The starting design is a 116-residue nanobody set against a largely helical face of octopus profilin.

Target: MNSLAFAPASHYHQNSSWKKWLEHLLKNFKNLELREAGLVLHSGLTLSRSKGFKITNKELQHIGNCFCDPTIELISLNGITYCIKVFTPTQLVAFNGARYVVISKTQSMFIILLCSSPKKSRALSDWLKIAASKIIDPQP

Starting binder: EVQLQASGGGLVQAGGSLRLSCAASRSTRNLFIWGWYRQAPGKQRELVASIFDGGFAAYPDSVKGRFAISRDNAENTVYLQMNSLKPEDTAVYYCNTLSGSATEFWGQGTQVTVSS

The two are predicted to dock like this:
């Protein structure tokens, strides 16, 4: 079992482990209507994603901008534009009607959850905060 | 409800090794992430190892190369192998797991003391 802090190639060749984790998340959080998910490095490399998770490079760059500039009020993901309602240096939550997105930022990656059922957004965002805190990224 | 039982602590000389165990009670809950934390007197609790469902593990620089977390699927147990122990590793060690229902479970601590 390789640590995330080892060599860069061995660090990321464990994509099957991230894929299994995302599959379990999607199955377990079906009751919170988690629809799509992606694990994307800040560099733009996708470690794992669900089938319908299709954010563009421009969308990914904008996620980075949102975490750097709290005056940004809109974020587009999978071609849908959301209004950012909750923002911290490590997490944002954004809404469009019956849809919402939760993005947690770790030191090396974004964890991106695309969801419906906005009434349940707090339960999922709280869960993701805890999960993200257990990802120990290597220091650049 | 998941109950975690941590064990395997003790007194060891610097340079020695210990293996901690954390056994989970039987549960219908999906347990997504396991962690080992430690807390020394007067210090904040810190994460020293995590293992995700899917089997990869992560460590902070302070223990990397010396500590190894592993999971025994058949025994519903996680382990922390601690090698090349230093006096600064002296702490109460806690295991923890995050369920899929947004519930986090904690074990009772086990004391690790490393003498110089």
């Amino acid at each position: 079992m390789n640590s995330l802090a080892f060599a860069p190639a061995s660090h990321y060749h464990q994509n099957s482990s991230w894929k299994k984790w995302l599959e379990h998340l999607l199955k377990n959080f079906k009751n919170l209507e988690l629809r799509e998910a992606g694990l994307v490095l800040h560099s733009g490399l996708t470690l794992s994603r669900s089938k319908g998770f299709k954010i563009t490079n421009k969308e990914l760059q904008h996620i980075g901008n949102c975490f750097c500039d709290p005056t940004i009020e809109l974020i587009s993901l999978n071609g849908i534009t959301y209004c950012i309602k909750v923002f911290t240096p490590t997490q944002l939550v954004a809404f469009n009607g019956a849809r919402y997105v939760v993005i947690s930022k770790t030191q090396s990656m974004f964890i991106i959850l695309l969801c419906s059922s906005p009434k349940k957004s707090r339960a999922l965002s709280d869960w993701l905060k805890i999960a993200a805190s257990k990802i120990i990224d290597p220091q650049p | 409800e998941v109950q975690l039982q941590a064990s395997g602590g003790g007194l060891v000389q610097a340079g020695g090794s210990l293996r901690l165990s954390c056994a989970a009670s039987r549960s219908t809950r999906n347990l997504f992430i396991w962690g080992w934390y430690r807390q020394a007197p007067g210090k904040q609790r810190e994460l020293v190892a995590s293992i995700f469902d899917g089997g990869f593990a992560a460590y902070p620089d302070s223990v990397k190369g010396r500590f190894a977390i592993s999971r025994d699927n058949a025994e519903n147990t996680v382990y922390l192998q601690m090698n090349s122990l230093k006096p600064e590793d002296t702490a109460v060690y806690y295991c923890n797991t995050l369920s899929g229902s947004a519930t986090e479970f904690w074990g009772q601590g086990t004391q690790v003391t490393v003498s110089s």

Residues are numbered sequentially along each chain, not by an antibody scheme. The binder's CDR1 and CDR2 meet the target helix running through S17, W21, H24 and N28. CDR3 lies against a second helix bearing W127, I130, A131 and K134, while framework residues reach K134 and the following loop at I136. Every structure and outcome here is computed, not measured.

Each trial mutates the baseline, the best design so far. Mutated residues belong to the binder, and their contact partners to the target.

## Trial 1: positions 98 and 100

In L98->S + G100->Y, the leucine rests against W127, I130 and A131, and the glycine only grazes N28, F29 and W127. The pair is predicted to be deleterious and is dropped. The pose shifts: Y100 hydrogen-bonds to H24 and N28, but S98 retains only I130. Lost hydrophobic cover at 98 may outweigh whatever tyrosine adds.

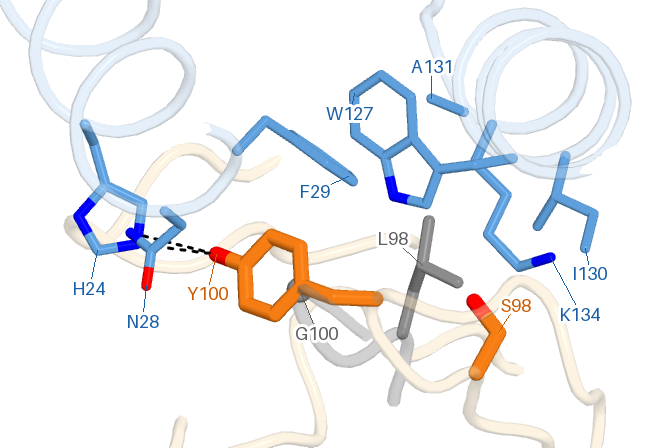
G100->Y and L98->S near target H24, N28, W127 and I130, with old side chains gray, new ones orange and target residues blue. These views use one predicted model apiece and draw its polar contacts as dashes; the discussion ignores those that don't recur across predictions.

## Trial 2: position 50

S50->P replaces a CDR2 serine that hydrogen-bonds to the backbone of K134. The prediction is strongly deleterious, so the baseline stands. No reliable pose emerges. Proline lacks the hydroxyl and may also distort the binder's strand.

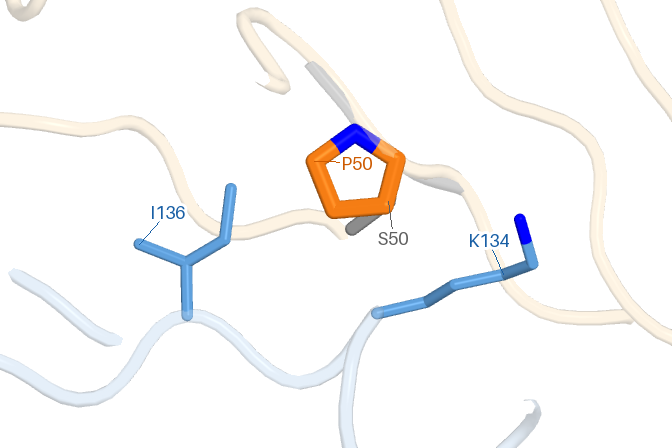
S50->P laid onto the earlier pose, beside target K134 and I136.

## Trial 3: positions 58 and 101

A58->N + S101->G changes an alanine touching I136 and a serine with no lasting contact. This combination is predicted to be beneficial and becomes the baseline. N58 contacts I135 and I136 and hydrogen-bonds to the I136 backbone, while G101 merely brushes W127. An amide suits exposed loop backbone, though the glycine may contribute too.

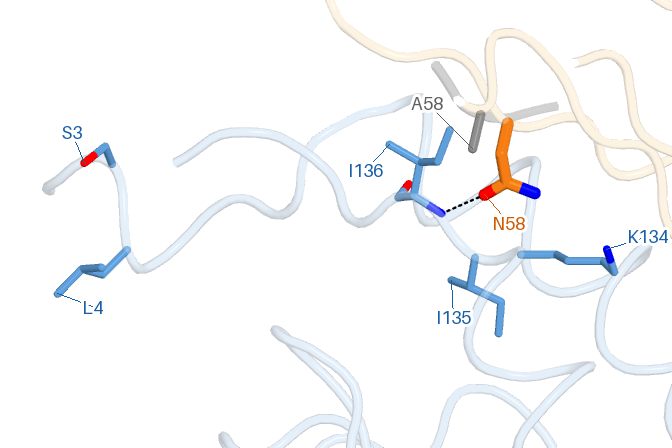
A58->N beside target K134, I135 and I136.

## Trial 4: positions 32 and 52

F32->S + F52->Y alters two rings: F32 lies against H24, L25, N28, F29 and W127, and F52 against W21, K134 and I135. The change is predicted to be deleterious and is not kept. Y52 adds hydrogen bonds to the A131 and I135 backbone, but S32 loses steady contact. The binder's L31 moves onto that patch, probably an incomplete substitute for the ring.

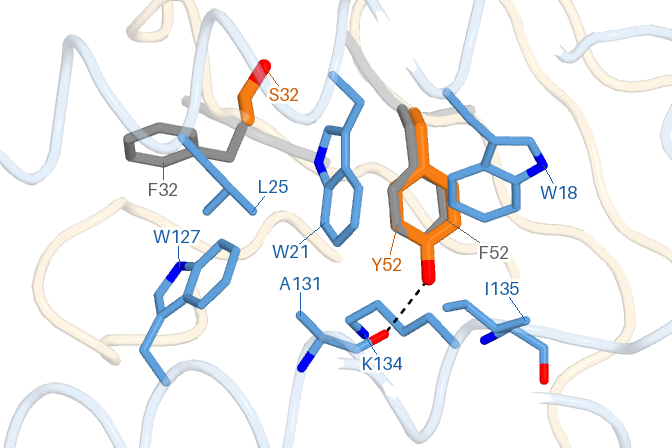
F52->Y and F32->S among target W21, L25, W127, K134 and I135.

## Trial 5: positions 32 and 56

Next comes F32->W + F56->Q, with F32 on the same patch and F56 against Q14, S17 and W18. The predicted effect is neutral, leaving the baseline unchanged. W32 preserves the phenylalanine's contacts, and Q56 hydrogen-bonds to S17 and W18. Both replacements appear tolerated, although opposing effects could cancel.

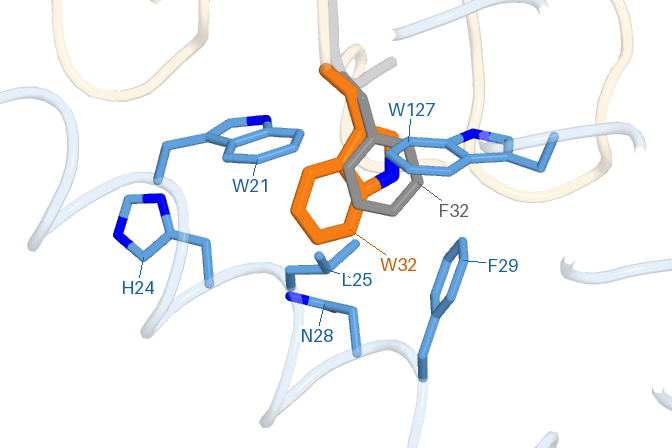
F32->W near target H24, L25, N28, F29 and W127.

## Trial 6: positions 98 and 104

L98->T + E104->D shortens the leucine covering W127, I130 and A131 and the glutamate salt-bridged to K134. Together they are predicted to be deleterious and are discarded. D104 keeps the bridge and T98 hydrogen-bonds to K134, but T98 leaves W127 and A131, and the binder's Y37 loses its bond to K134. As in trial 1, a small polar residue seems a poor replacement for leucine.

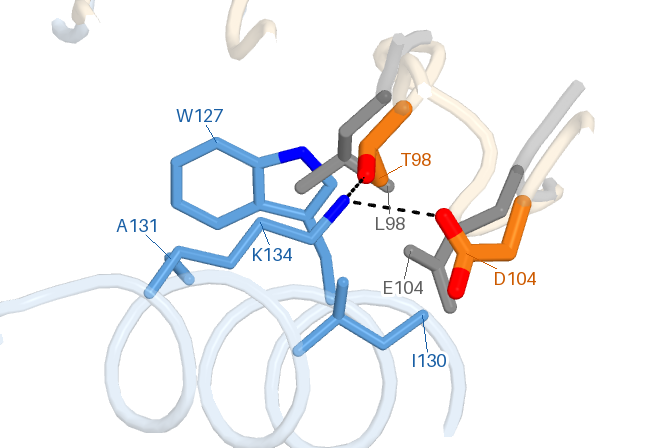
L98->T and E104->D beside target W127, I130, A131 and K134.

## Trial 7: positions 52 and 102

In F52->N + A102->G, the ring spans W21, K134 and I135, and the alanine touches D126 and W127. A strongly deleterious prediction leaves the baseline in place. N52 holds only W21, and G102 scarcely reaches W127. Both mutations remove nonpolar surface, which likely explains the loss.

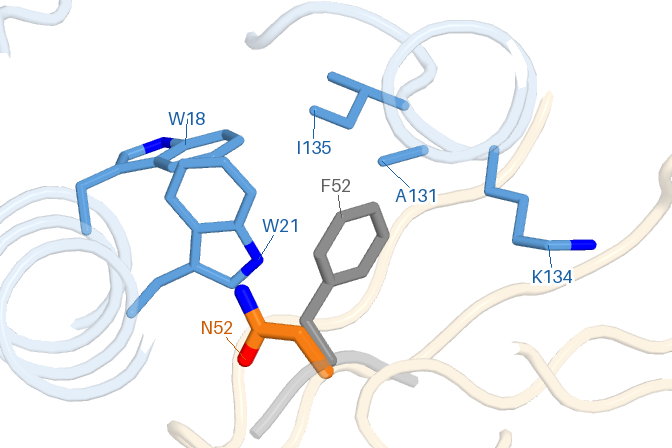
F52->N near target W21, K134 and I135.

## Trial 8: positions 33 and 100

I33->N + G100->Y replaces an isoleucine against A131 and K134 and a glycine skimming F29 and W127. The pair is predicted to be beneficial, and both are carried forward. In a shifted pose, N33 retains K134, Y100 covers H24, L25, N28, F29 and W127, and the binder's F32 moves toward W21 and A131. The added ring plausibly fills space between the helices. Unlike in trial 1, L98 is present, but N33's share cannot be separated.

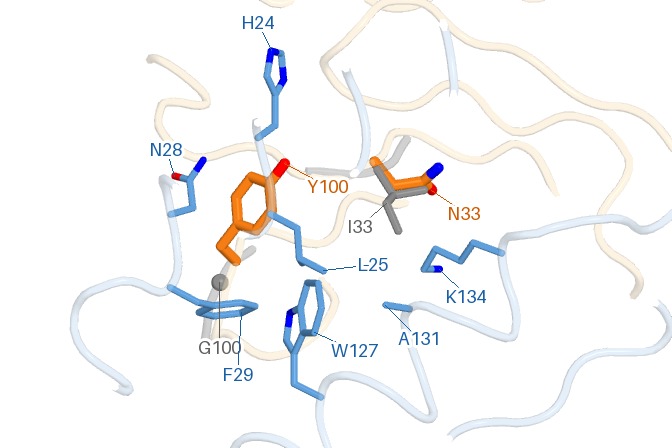
G100->Y and I33->N near target H24, F29, W127, A131 and K134.

## Trial 9: positions 52 and 59

F52->G + Y59->K removes the ring against W21, K134 and I135 and changes a tyrosine at the fringe of I136. This variant is predicted to be strongly deleterious and is set aside. The binder adopts a different pose, with G52 just brushing N28 and K59 making no stable contact. Losing the central ring is the likelier cause.

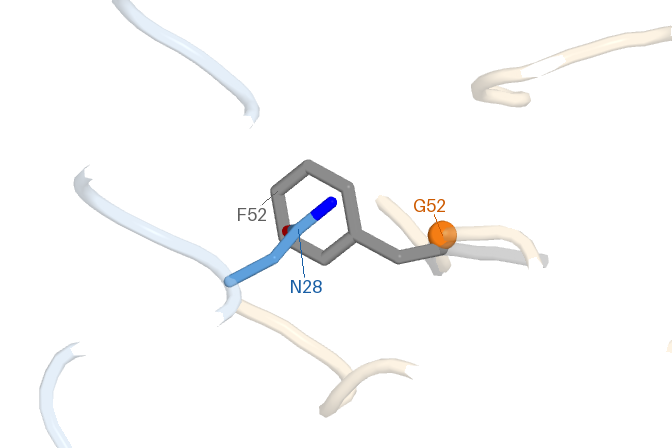
F52->G near target N28, with the old binder laid onto the new pose.

## Trial 10: positions 59 and 99

In Y59->R + S99->R, the tyrosine hardly meets I136, and the serine bonds to W127 through its own backbone. The outcome is predicted to be neutral, so neither is adopted. The arginines reproduce those contacts, suggesting that neither side chain does much at the interface.

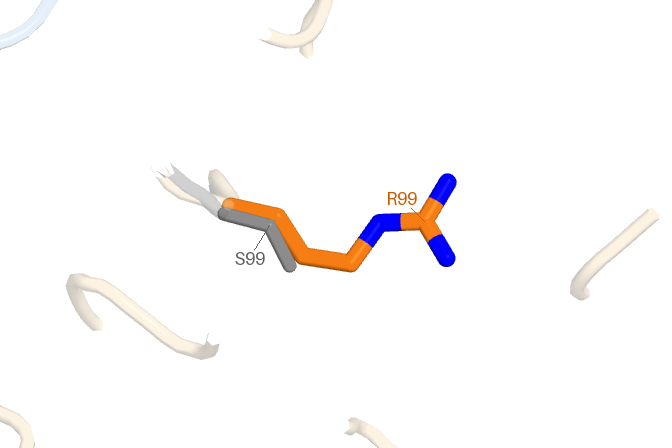
S99->R, with no target residue close enough to be drawn.

## Trial 11: positions 52 and 100

F52->Y + Y100->L changes the ring on W21, K134 and I135 and the ring spanning H24, L25, N28, F29 and W127. The prediction is strongly deleterious, and the baseline holds. The pose shifts, Y52 keeps only W21, and L100 only N28 and F29. Leucine may be too small for its patch, while the new hydroxyl may crowd position 52.

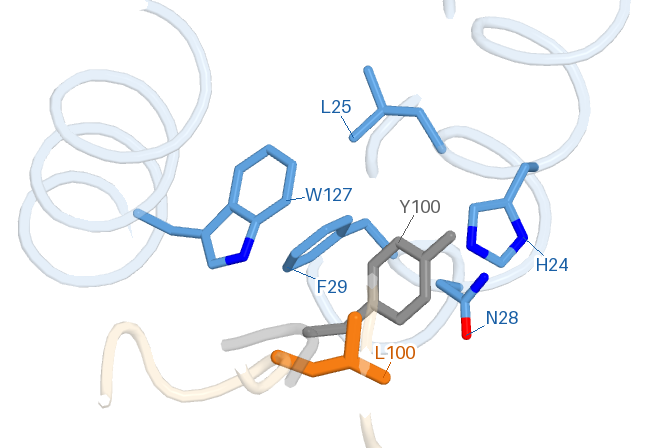
Y100->L beside target H24, L25, N28, F29 and W127.

## Trial 12: positions 52 and 53

F52->L + D53->T alters that same F52 and an aspartate hydrogen-bonded to H24. These mutations are predicted to be strongly deleterious and are left behind. In a shifted pose, L52 contacts W18, W21 and I135 but not K134, and T53 touches H24 without the bond. The binder's Y37 and N58 also lose hydrogen bonds, so the disturbance appears to spread.

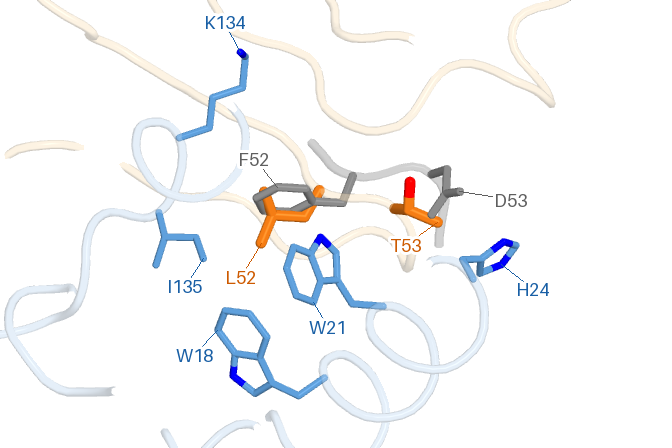
F52->L and D53->T near target W18, W21, H24, K134 and I135.

## Trial 13: positions 56 and 102

F56->M + A102->I replaces a ring against Q14, S17 and W18 and an alanine now only grazing W127. Predicted to be deleterious, the pair is not retained. M56 trades Q14 for W21, and I102 remains marginal. These small contact changes do not explain the result.

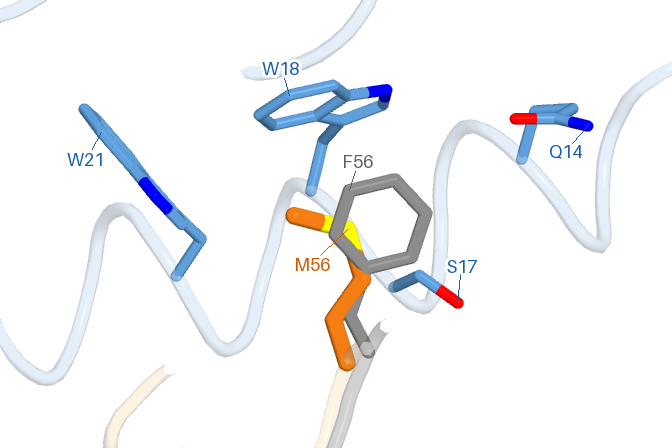
F56->M near target Q14, S17, W18 and W21.

## Trial 14: position 58

N58->Q lengthens the amide that touches I136 and bonds to its backbone. The mutation is predicted to be beneficial and enters the baseline. Q58 makes the same contacts, while the binder's D61 comes near the like-charged D137. Extra reach may improve the bond's geometry, but the contacts offer no clear explanation.

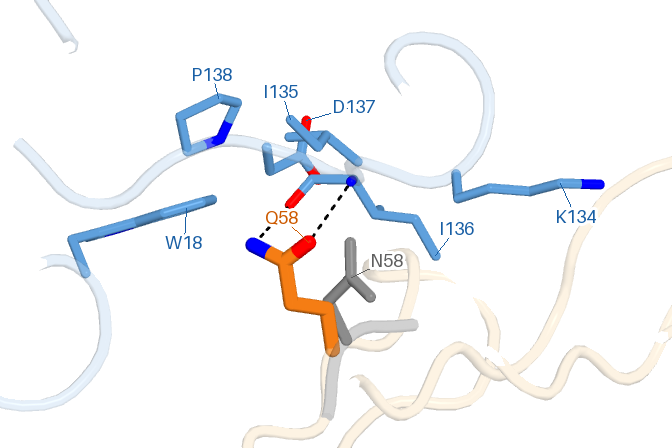
N58->Q beside target I135, I136 and D137.

## Trial 15: positions 52 and 100

F52->Y + Y100->F adds a hydroxyl to the ring on W21, K134 and I135 and removes one from the ring between H24 and W127. The swap is predicted to be deleterious, and the baseline stays. F100 keeps all the tyrosine's partners, whereas Y52 again holds only W21, and the binder's S50 loses its bond to K134. This points toward position 52 as the cause, without isolating it.

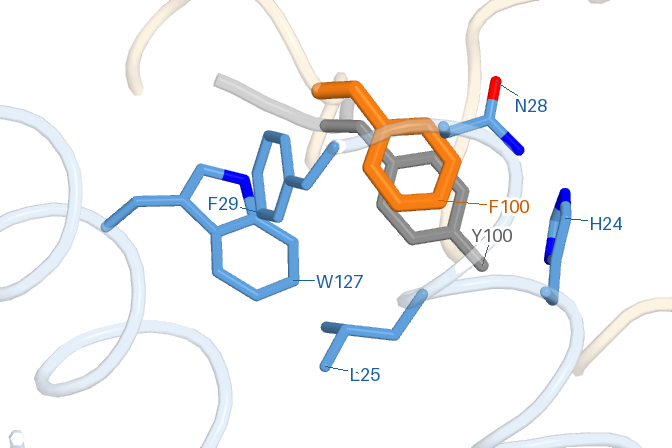
Y100->F beside target H24, L25, N28, F29 and W127.

## Trial 16: positions 54 and 100

G54->T + Y100->G changes a glycine skirting K20 and H24 and the tyrosine covering H24, L25, N28, F29 and W127. The pair is predicted to be strongly deleterious and is rejected. T54 settles against H24, but G100 only skims F29 and W127. The vacated patch probably matters most, though threonine could also strain CDR2.

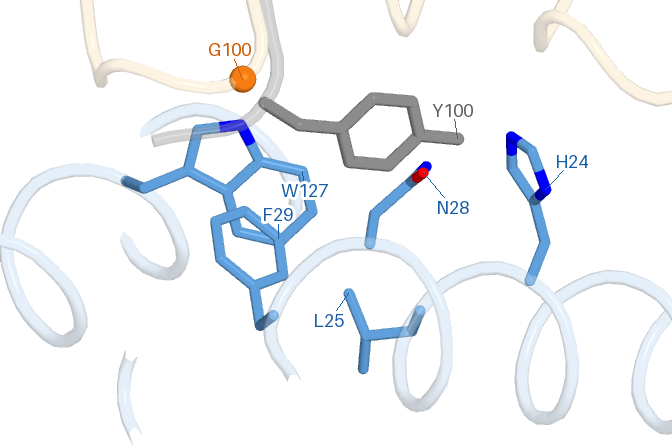
Y100->G beside target H24, L25, N28, F29 and W127.

## What this target wants

The best design comes from trial 14 and differs from the start by I33->N + A58->Q + G100->Y + S101->G. It is predicted to be far better than the start, with a confidently modelled interface.

Final binder: EVQLQASGGGLVQAGGSLRLSCAASRSTRNLFNWGWYRQAPGKQRELVASIFDGGFAQYPDSVKGRFAISRDNAENTVYLQMNSLKPEDTAVYYCNTLSYGATEFWGQGTQVTVSS

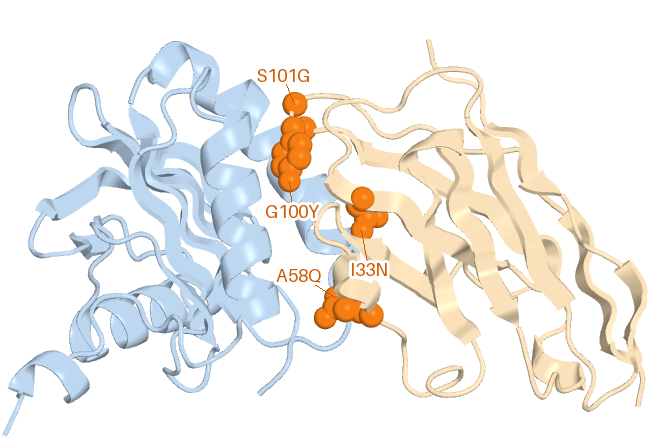
The final complex, with the target pale blue, the binder pale orange and side chains that differ from the start as orange spheres.

The predictions favor aromatic and hydrophobic cover across both target helices: phenylalanine at binder position 52 against W21 and I135, a ring at 32, tyrosine at 100 spanning H24 to W127, and leucine at 98 against W127, I130 and A131. Every variant replacing F52 or L98 fares worse, although each carries a second mutation.

Around this core, the favored design keeps polar partners. Binder Y37, N96 and E104 engage the target's K134, S50 bonds to its backbone, and D53 bonds to H24. Position 58 prefers an amide, glutamine over asparagine, reaching the backbone of I136. Positions 59 and 99 appear to tolerate arginine. The predictions argue against proline at 50, small polar residues at 32 or 98, and giving up the rings at 52 and 100.